Substitutions in a minibinder against a Flavobacteriaceae BLUF domain-containing protein

Target sequence: MYSIIYRSVAVPNFSKFDIYQMLSKARSFNNDNDITGCLLYHNNEFVQLLEGEKEKINSLFDNIKKDKRHEKIQTLDEMEISERIFIDWDMAYHDFSDNTSVPHEKMRQIDAIFDKSSAFTKPSRLSMDFFKNVNQILFKKS

Starting binder sequence: SEIIVIVEQPTPNDIFITVTIGGVTRHFFFFRRPRPPDDRDEEMIIVPIVRDPVTGRVHDVEVTVR

Modelled complex:
Amino acid sequence: MYSIIYRSVAVPNFSKFDIYQMLSKARSFNNDNDITGCLLYHNNEFVQLLEGEKEKINSLFDNIKKDKRHEKIQTLDEMEISERIFIDWDMAYHDFSDNTSVPHEKMRQIDAIFDKSSAFTKPSRLSMDFFKNVNQILFKKS
Amino acid sequence: SEIIVIVEQPTPNDIFITVTIGGVTRHFFFFRRPRPPDDRDEEMIIVPIVRDPVTGRVHDVEVTVR
């Protein structure tokens, strides 16, 4: 099974309706192709993890690269994986936009990935551990 | 600042959460995979994390969904 993590920059005037429209289309494709994932948004930047069969993930990513609602797309990591992080989700979207510098442990971890995403030069296990933390933070077990 | 939470679940697998705090509104969209029949009644807790832009305080907003 395969995973890709990428970052991009949303176009100016990106709206709630733009996000919803993009996600609805992504949800349908992901459901039909057994893809799972998580999309994070922070101050006009996206970071997304996608999980599934390699050929399906590559096909989806080719379409993502053509989407005009974002630009400056950069692959942060690609790897074969043994299990999914976001197994329950065709797509999970989180808006972490924040304009304050007040420290918080959960927010510090998220802020660090967005502050450093443009500086990634190599694939690393750090990006997968980040998304594992995101999953644990945002979903509680019953 | 007051926290306003709106939860919409138009289908069993589509969960939309809107959180407004300090005059700022954030949207969270969760498109769940269809669950096996033996798991359909399980509740889950989704925890949007939002920062109040007025006070700087971070809030864990717990939302229970079925």

All structures and outcomes below were computed by prediction, and none was measured in an assay.

(1) The first design made F30Q/E62D in the starting binder, which served as the reference until bettered. Binder F30 had rested against target W89, A92 and F139, and E62 had formed a salt bridge with target K140. The pair was predicted to be very harmful. No reliable bound arrangement emerged. Placing a polar amide in an aromatic patch and shortening the acid could each have contributed.

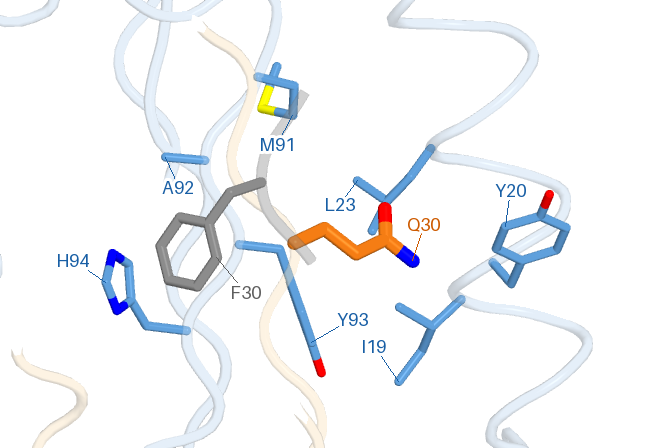
F30Q superimposed on the earlier design's pose near target M91, A92 and Y93, with the old side chain gray, the new one orange and target residues blue. The close-ups each come from a single predicted structure, whose polar contacts are dashed; the description keeps to bonds found in a majority of the models.

(2) In I15V/D60E, binder I15 had touched target W89, and D60 had paired with target K106. This design was predicted to be helpful and became the reference. V15 made no persistent contact, whereas E60 kept the salt bridge and also lay against K106. Binder F31 gained contact with target M91. The longer acid may have reached the lysine more comfortably, although neither substitution was tested alone.

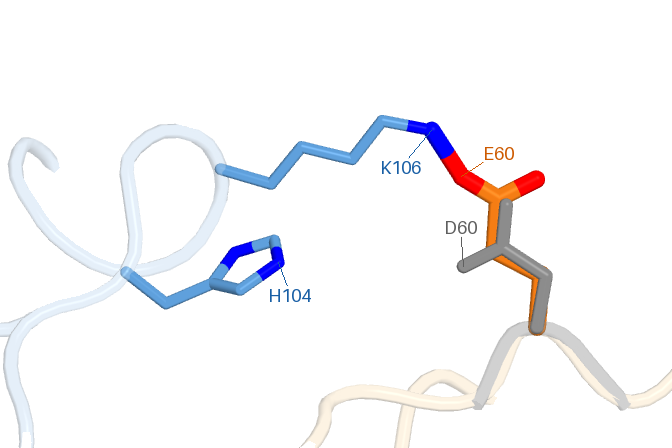
D60E beside target H104 and K106.

(3) H27F/F28T altered neighbours in the binder's third strand, where H27 had contacted target K16 and F28 had covered target H94 and D95. The combination was predicted to be severely harmful. The binder could not be placed with confidence. Loss of the broad ring at position 28 was a plausible cause, but this design could not separate it from H27F.

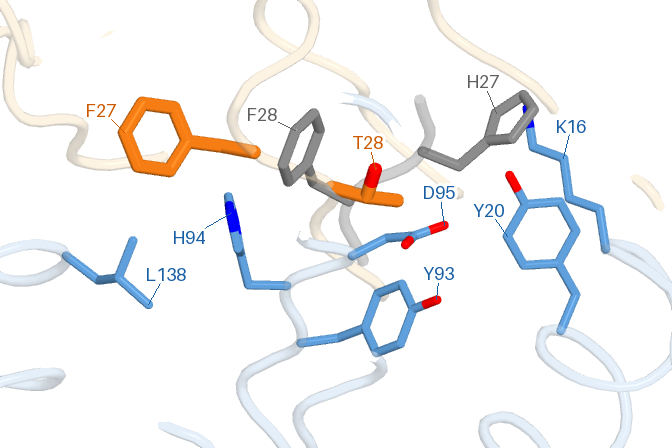
H27F/F28T with target K16, Y20, H94 and D95.

(4) I49N replaced a fifth-strand binder residue that had leaned on target I137 and hydrogen-bonded through its backbone to target H94. On its own, it was predicted to be very harmful. N49 touched target M107 instead, and the fourth strand's contacts shifted: binder M44 left target W89, I45 lost its backbone bond to target K140, and I46 exchanged target F139 for L138. The hydrophobic isoleucine probably helped hold this whole segment in position.

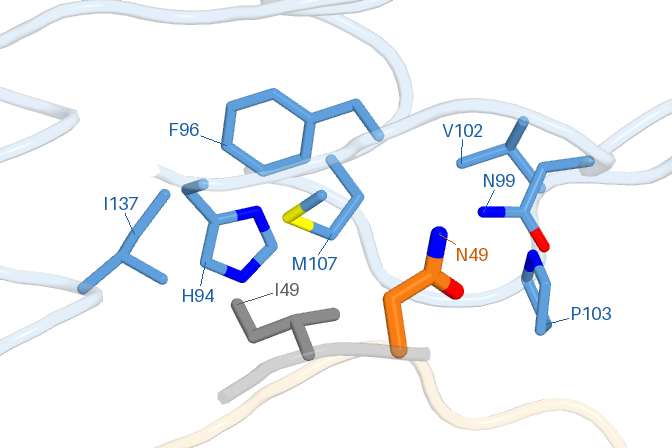
I49N among target H94, M107 and I137.

(5) F29W/F30I changed two third-strand aromatics. Binder F29 had nestled among target I19, Y20, L23 and Y93, while F30 had faced target W89, A92 and F139. The substitutions were predicted to be harmful. Both new residues kept those partners; binder H27 gained a backbone bond to target D95, and I49 lost its bond to target H94. A bulkier ring or a branched aliphatic group may have fitted the same surfaces less well.

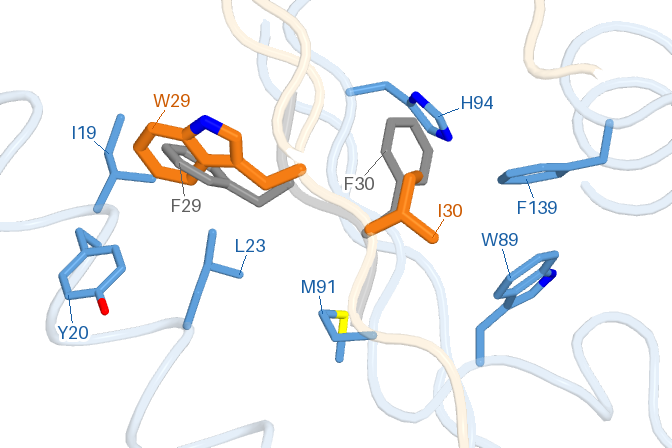
F29W/F30I with target I19, Y20, L23, W89 and F139.

(6) V15I/D38E restored the starting isoleucine in the binder's second strand and lengthened a loop acid. Neither V15 nor D38 had made lasting contact with the target. Predicted to be helpful, the pair was carried forward with E60. I15 again met target W89 and binder I45 reached target S142, while E38 made no consistent contact. Better coverage of the tryptophan was a possible reason, but design 2 had improved while losing that contact, so an indirect effect of E38 could not be excluded.

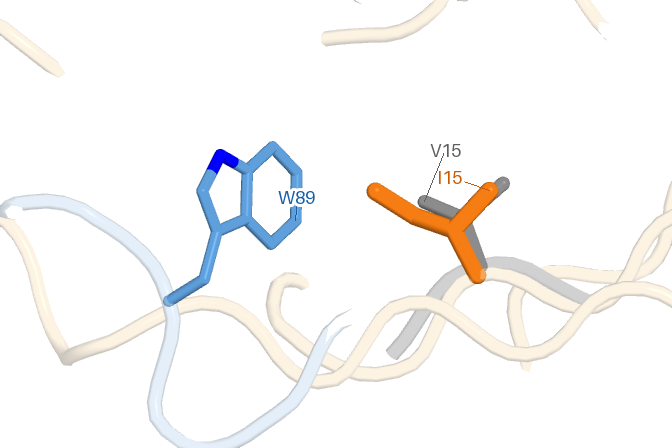
V15I next to target W89.

(7) F28P/R32Y removed third-strand side chains that had touched target H94 and D95 (binder F28) and target W89 (binder R32). The result was predicted to be highly harmful. No dependable complex was obtained. Proline lacks an amide hydrogen and restricts the backbone, so it may have distorted the strand that paired with the target, though R32Y could also have contributed.

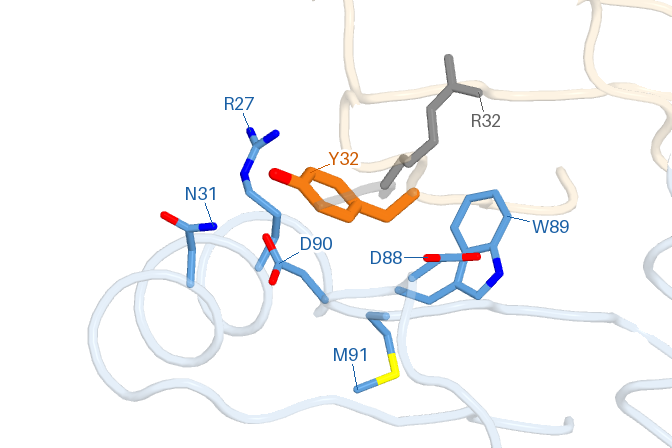
R32Y superimposed on the earlier design's pose near target D88, W89 and D90.

(8) Before F31I/R51N, binder F31 had lain against target L23 and R27. Binder R51 had touched target M107, formed a salt bridge with D98 and bonded to the V102 backbone. This pair was predicted to be harmful. I31 retained the backbone bonds to target D90 and M91 but lost L23, and N51 touched target D98 and T100 without a salt bridge. Reduced hydrophobic reach and the missing charge were both plausible causes.

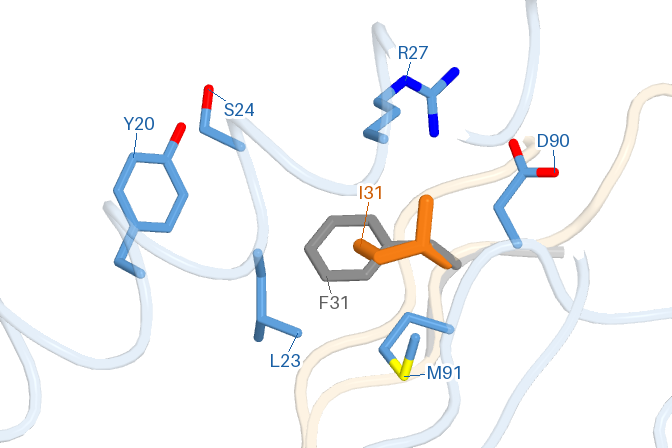
F31I with target L23, R27, D90 and M91.

(9) I45T changed a fourth-strand binder residue that had contacted target K140 and S142 and shared a backbone hydrogen bond with K140. The substitution was predicted to be helpful and joined the reference. T45 kept both interactions with K140, while the contacts of binder positions 43 and 45 with S142 disappeared. The contacts did not explain the gain, although threonine favors strands and may have suited these polar surroundings.

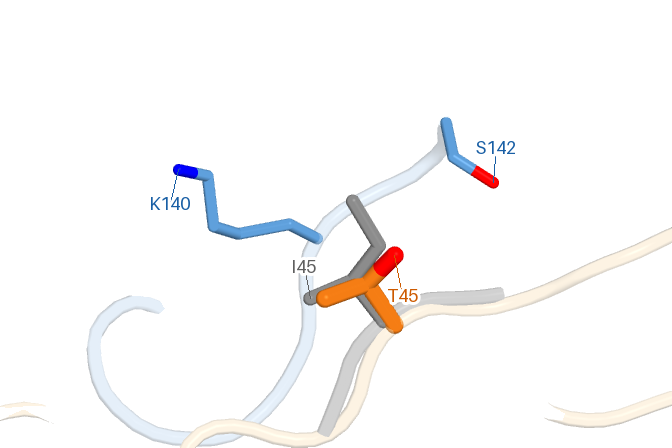
I45T beside target K140 and S142.

(10) F30Q was next made alone, removing the binder ring that had sat against target W89, A92 and F139. It was predicted to be harmful. Q30 formed hydrogen bonds to target H94 and the Y93 backbone but lost F139, and binder R51 lost a salt bridge to target D111. The new polar bonds apparently did not repay the loss of aromatic packing.

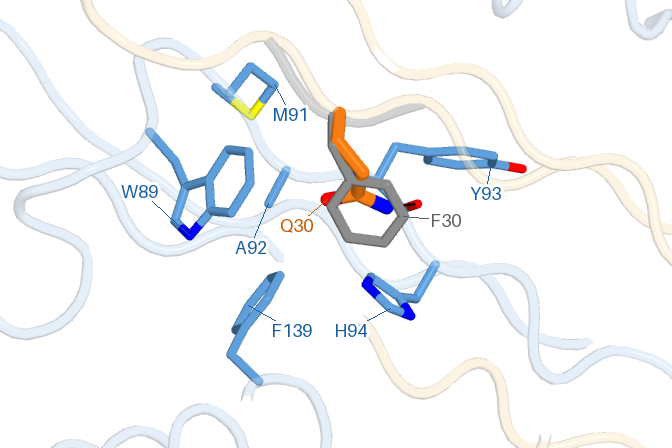
F30Q among target W89, A92, Y93, H94 and F139.

(11) E62K reversed the charge of a binder loop residue that had formed a salt bridge with target K140. The reversal was predicted to be harmful. K62 found no stable partner on the target, and the lost attraction to K140 was the likely reason.

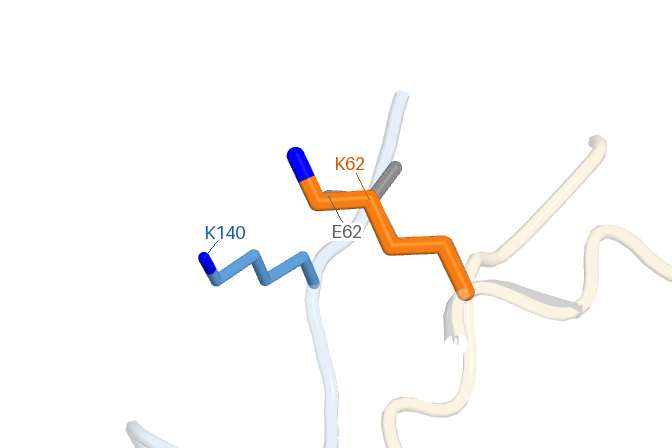
E62K near target K140.

(12) In R26N/I46V, binder R26 had touched target D95 and bonded to the S97 backbone, and binder I46 had rested on target F139. Together the substitutions were predicted to be very harmful. N26 kept its partners and added a hydrogen bond to D95, while V46 touched both F139 and target W89. Binder F28 lost target D95 and I49 lost its bond to target H94, but these shifts did not readily account for so large an effect.

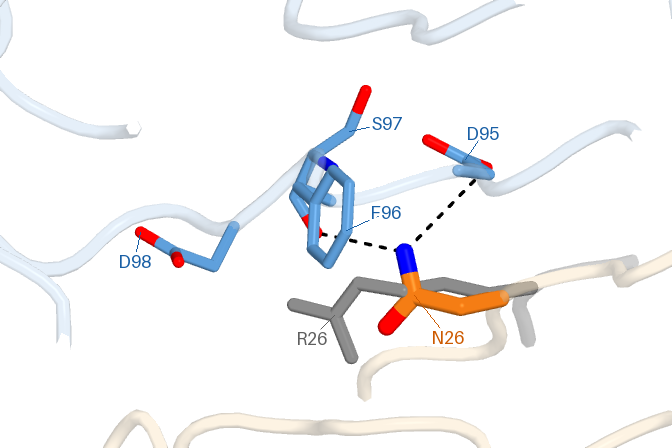
R26N with target D95, F96, S97 and D98.

(13) H27V replaced the binder histidine that had lain alongside target K16. It was predicted to be harmless, leaving the design about level with the reference, and was not carried forward. V27 still touched K16, suggesting that this contact did not require the imidazole ring.

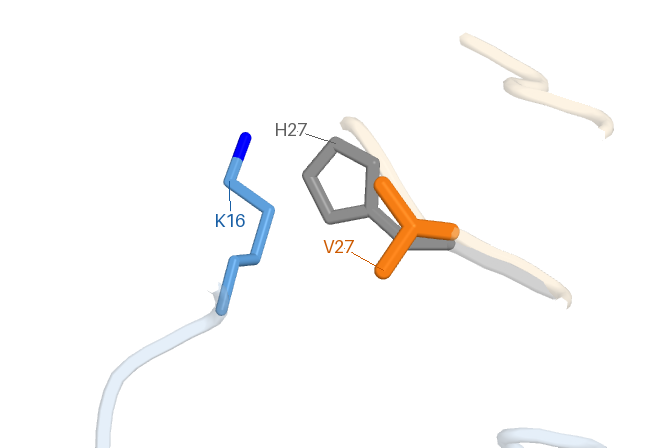
H27V beside target K16.

(14) R33Y/R51E exchanged two binder arginines. R33, in a loop, had formed a salt bridge with target D34, bonded to the I87 backbone and touched T36, D88, W89 and D90. R51 had paired with target D98 and D111. This design was predicted to be strongly harmful. Y33 hydrogen-bonded to D34 but lost the charge pairing and the T36 and I87 contacts, while E51 brought a negative charge close to D98. Both acidic regions probably preferred a cation, although their shares of the effect were unresolved.

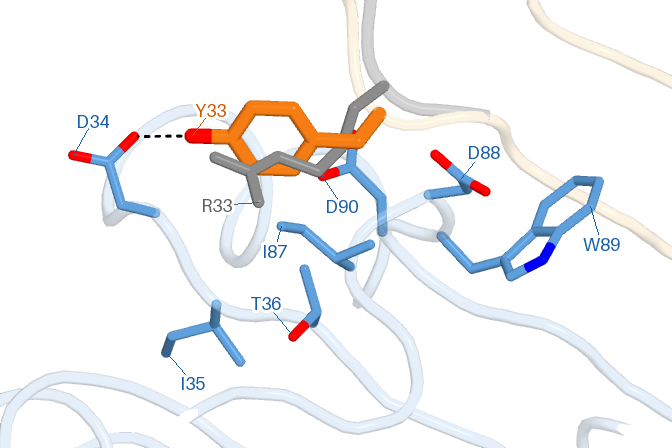
R33Y with target D34, T36, I87, D88, W89 and D90.

(15) H27F/R51K altered the binder histidine next to target K16 and the arginine that had engaged target D98, V102, M107 and D111. Despite conserving charge, it was predicted to be harmful. F27 kept the K16 contact, whereas K51 touched D98 and bonded to target S101 but formed neither salt bridge. Lysine may have been unable to span several partners as the guanidinium group had, though a cost from F27 remained possible.

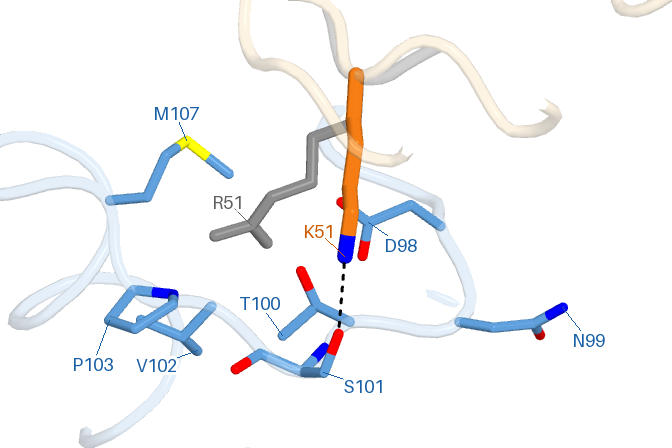
R51K near target D98, S101, V102 and M107.

(16) H27D placed an acid where the binder histidine had met target K16. The substitution was predicted to be harmful. D27 formed a salt bridge with K16, so the contacts alone gave no explanation. Aspartate's poor strand propensity, or the cost of desolvating it, may have outweighed the pairing, consistent with the tolerance of strand-favoring valine.

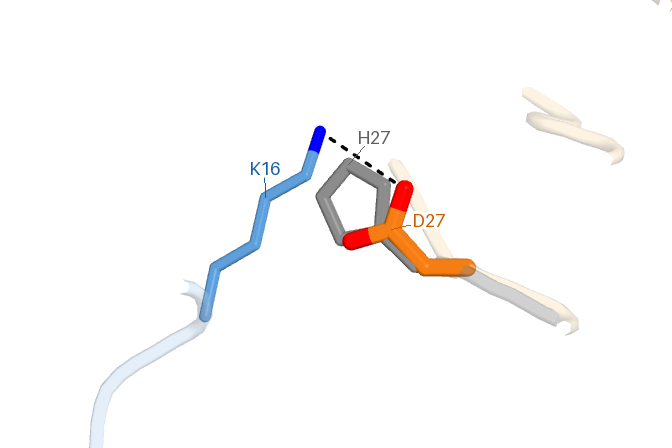
H27D beside target K16.

(17) F29L/F31S removed the binder rings facing the target's helical surface, where F29 had contacted target I19, Y20 and L23, as well as Y93, and F31 had contacted target L23 and R27. The pair was predicted to be harmful. Backbone pairing survived and L29 kept its partners, but S31 no longer reached L23, and binder F16 lost target Y20. The smaller side chains probably covered the helix less completely.

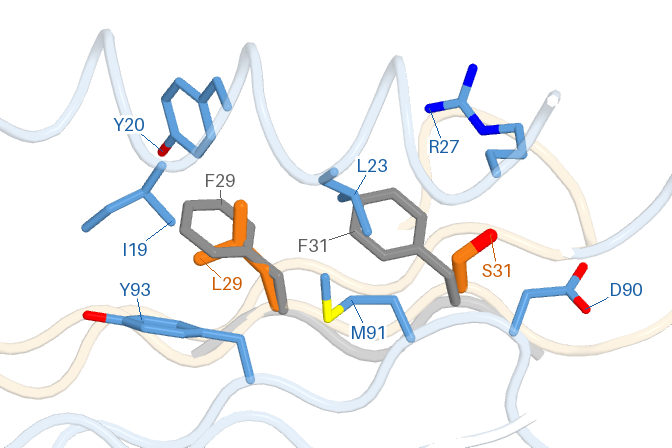
F29L/F31S with target I19, Y20, L23, R27 and Y93.

(18) F30V/I46W redistributed bulk around target F139, which both binder residues had touched; F30 had also met target W89 and A92. The exchange was predicted to be very harmful. V30 lost A92, W46 added a hydrogen bond to target H94, and binder I15 came away from W89. The valine may have left a gap, or the tryptophan may have crowded its neighbours.

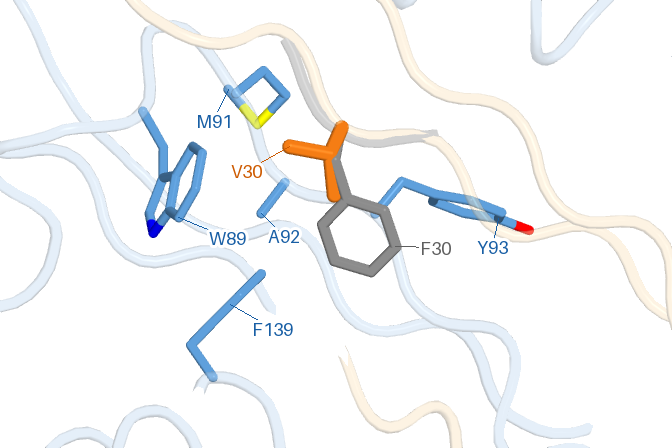
F30V among target W89, A92 and F139.

(19) In V47P/R51Y, binder V47 had shared a backbone hydrogen bond with target L138, and R51 had bridged target D98 and D111. These substitutions were predicted to be severely harmful. P47 touched L138 without that bond, binder T45 and I46 lost target K140 and F139 respectively, and Y51 made no salt bridge. Proline's missing amide hydrogen may have loosened the backbone pairing, with the lost charge a possible further cost.

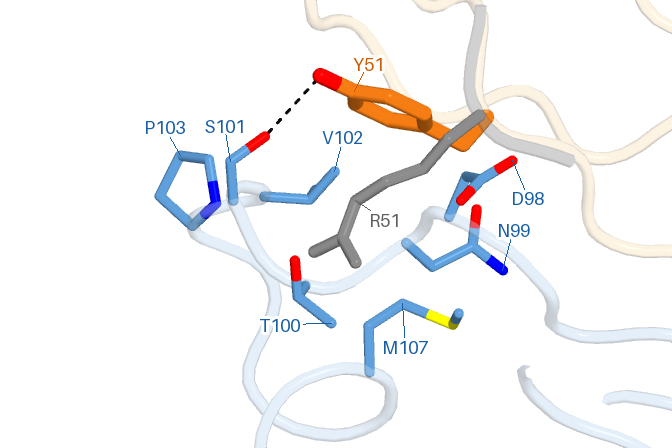
R51Y near target D98, N99 and V102.

The best of the series was design 9, which differed from the start by D38E/I45T/D60E. It was predicted to be far better than the starting binder, and its interface was modelled with confidence.

Final binder sequence: SEIIVIVEQPTPNDIFITVTIGGVTRHFFFFRRPRPPEDRDEEMTIVPIVRDPVTGRVHEVEVTVR

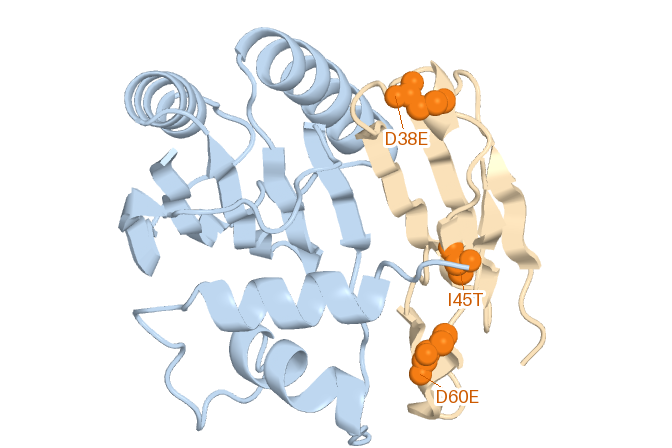
The whole final complex, with the target pale blue, the binder pale orange and the side chains that differ from the start as orange spheres.

The predictions favored a binder that paired its backbone with two parts of the target: binder F29, F31 and R33 with the stretch from target D88 to Y93, and binder T45 and V47 with target K140 and L138. Phenylalanine was preferred at binder position 30, against target W89, A92 and F139, and hydrophobic isoleucine at 49, against target I137. Paired substitutions also supported, less directly, phenylalanines at 28, 29 and 31 and isoleucine at 46.

Around this core, the predictions favored arginine at binder position 33 for target D34 and at 51 for target D98 and D111, again on the evidence of paired substitutions. The best design set glutamates at 60 and 62 opposite target K106 and K140. Threonine was preferred to isoleucine at binder position 45, and position 27 accepted histidine or valine but was worse with aspartate. The predictions argued against proline in or beside the paired segments, polar replacements at 30 and 49, and reversal of matched charges. An added hydrogen bond or salt bridge was not by itself enough to improve predicted binding.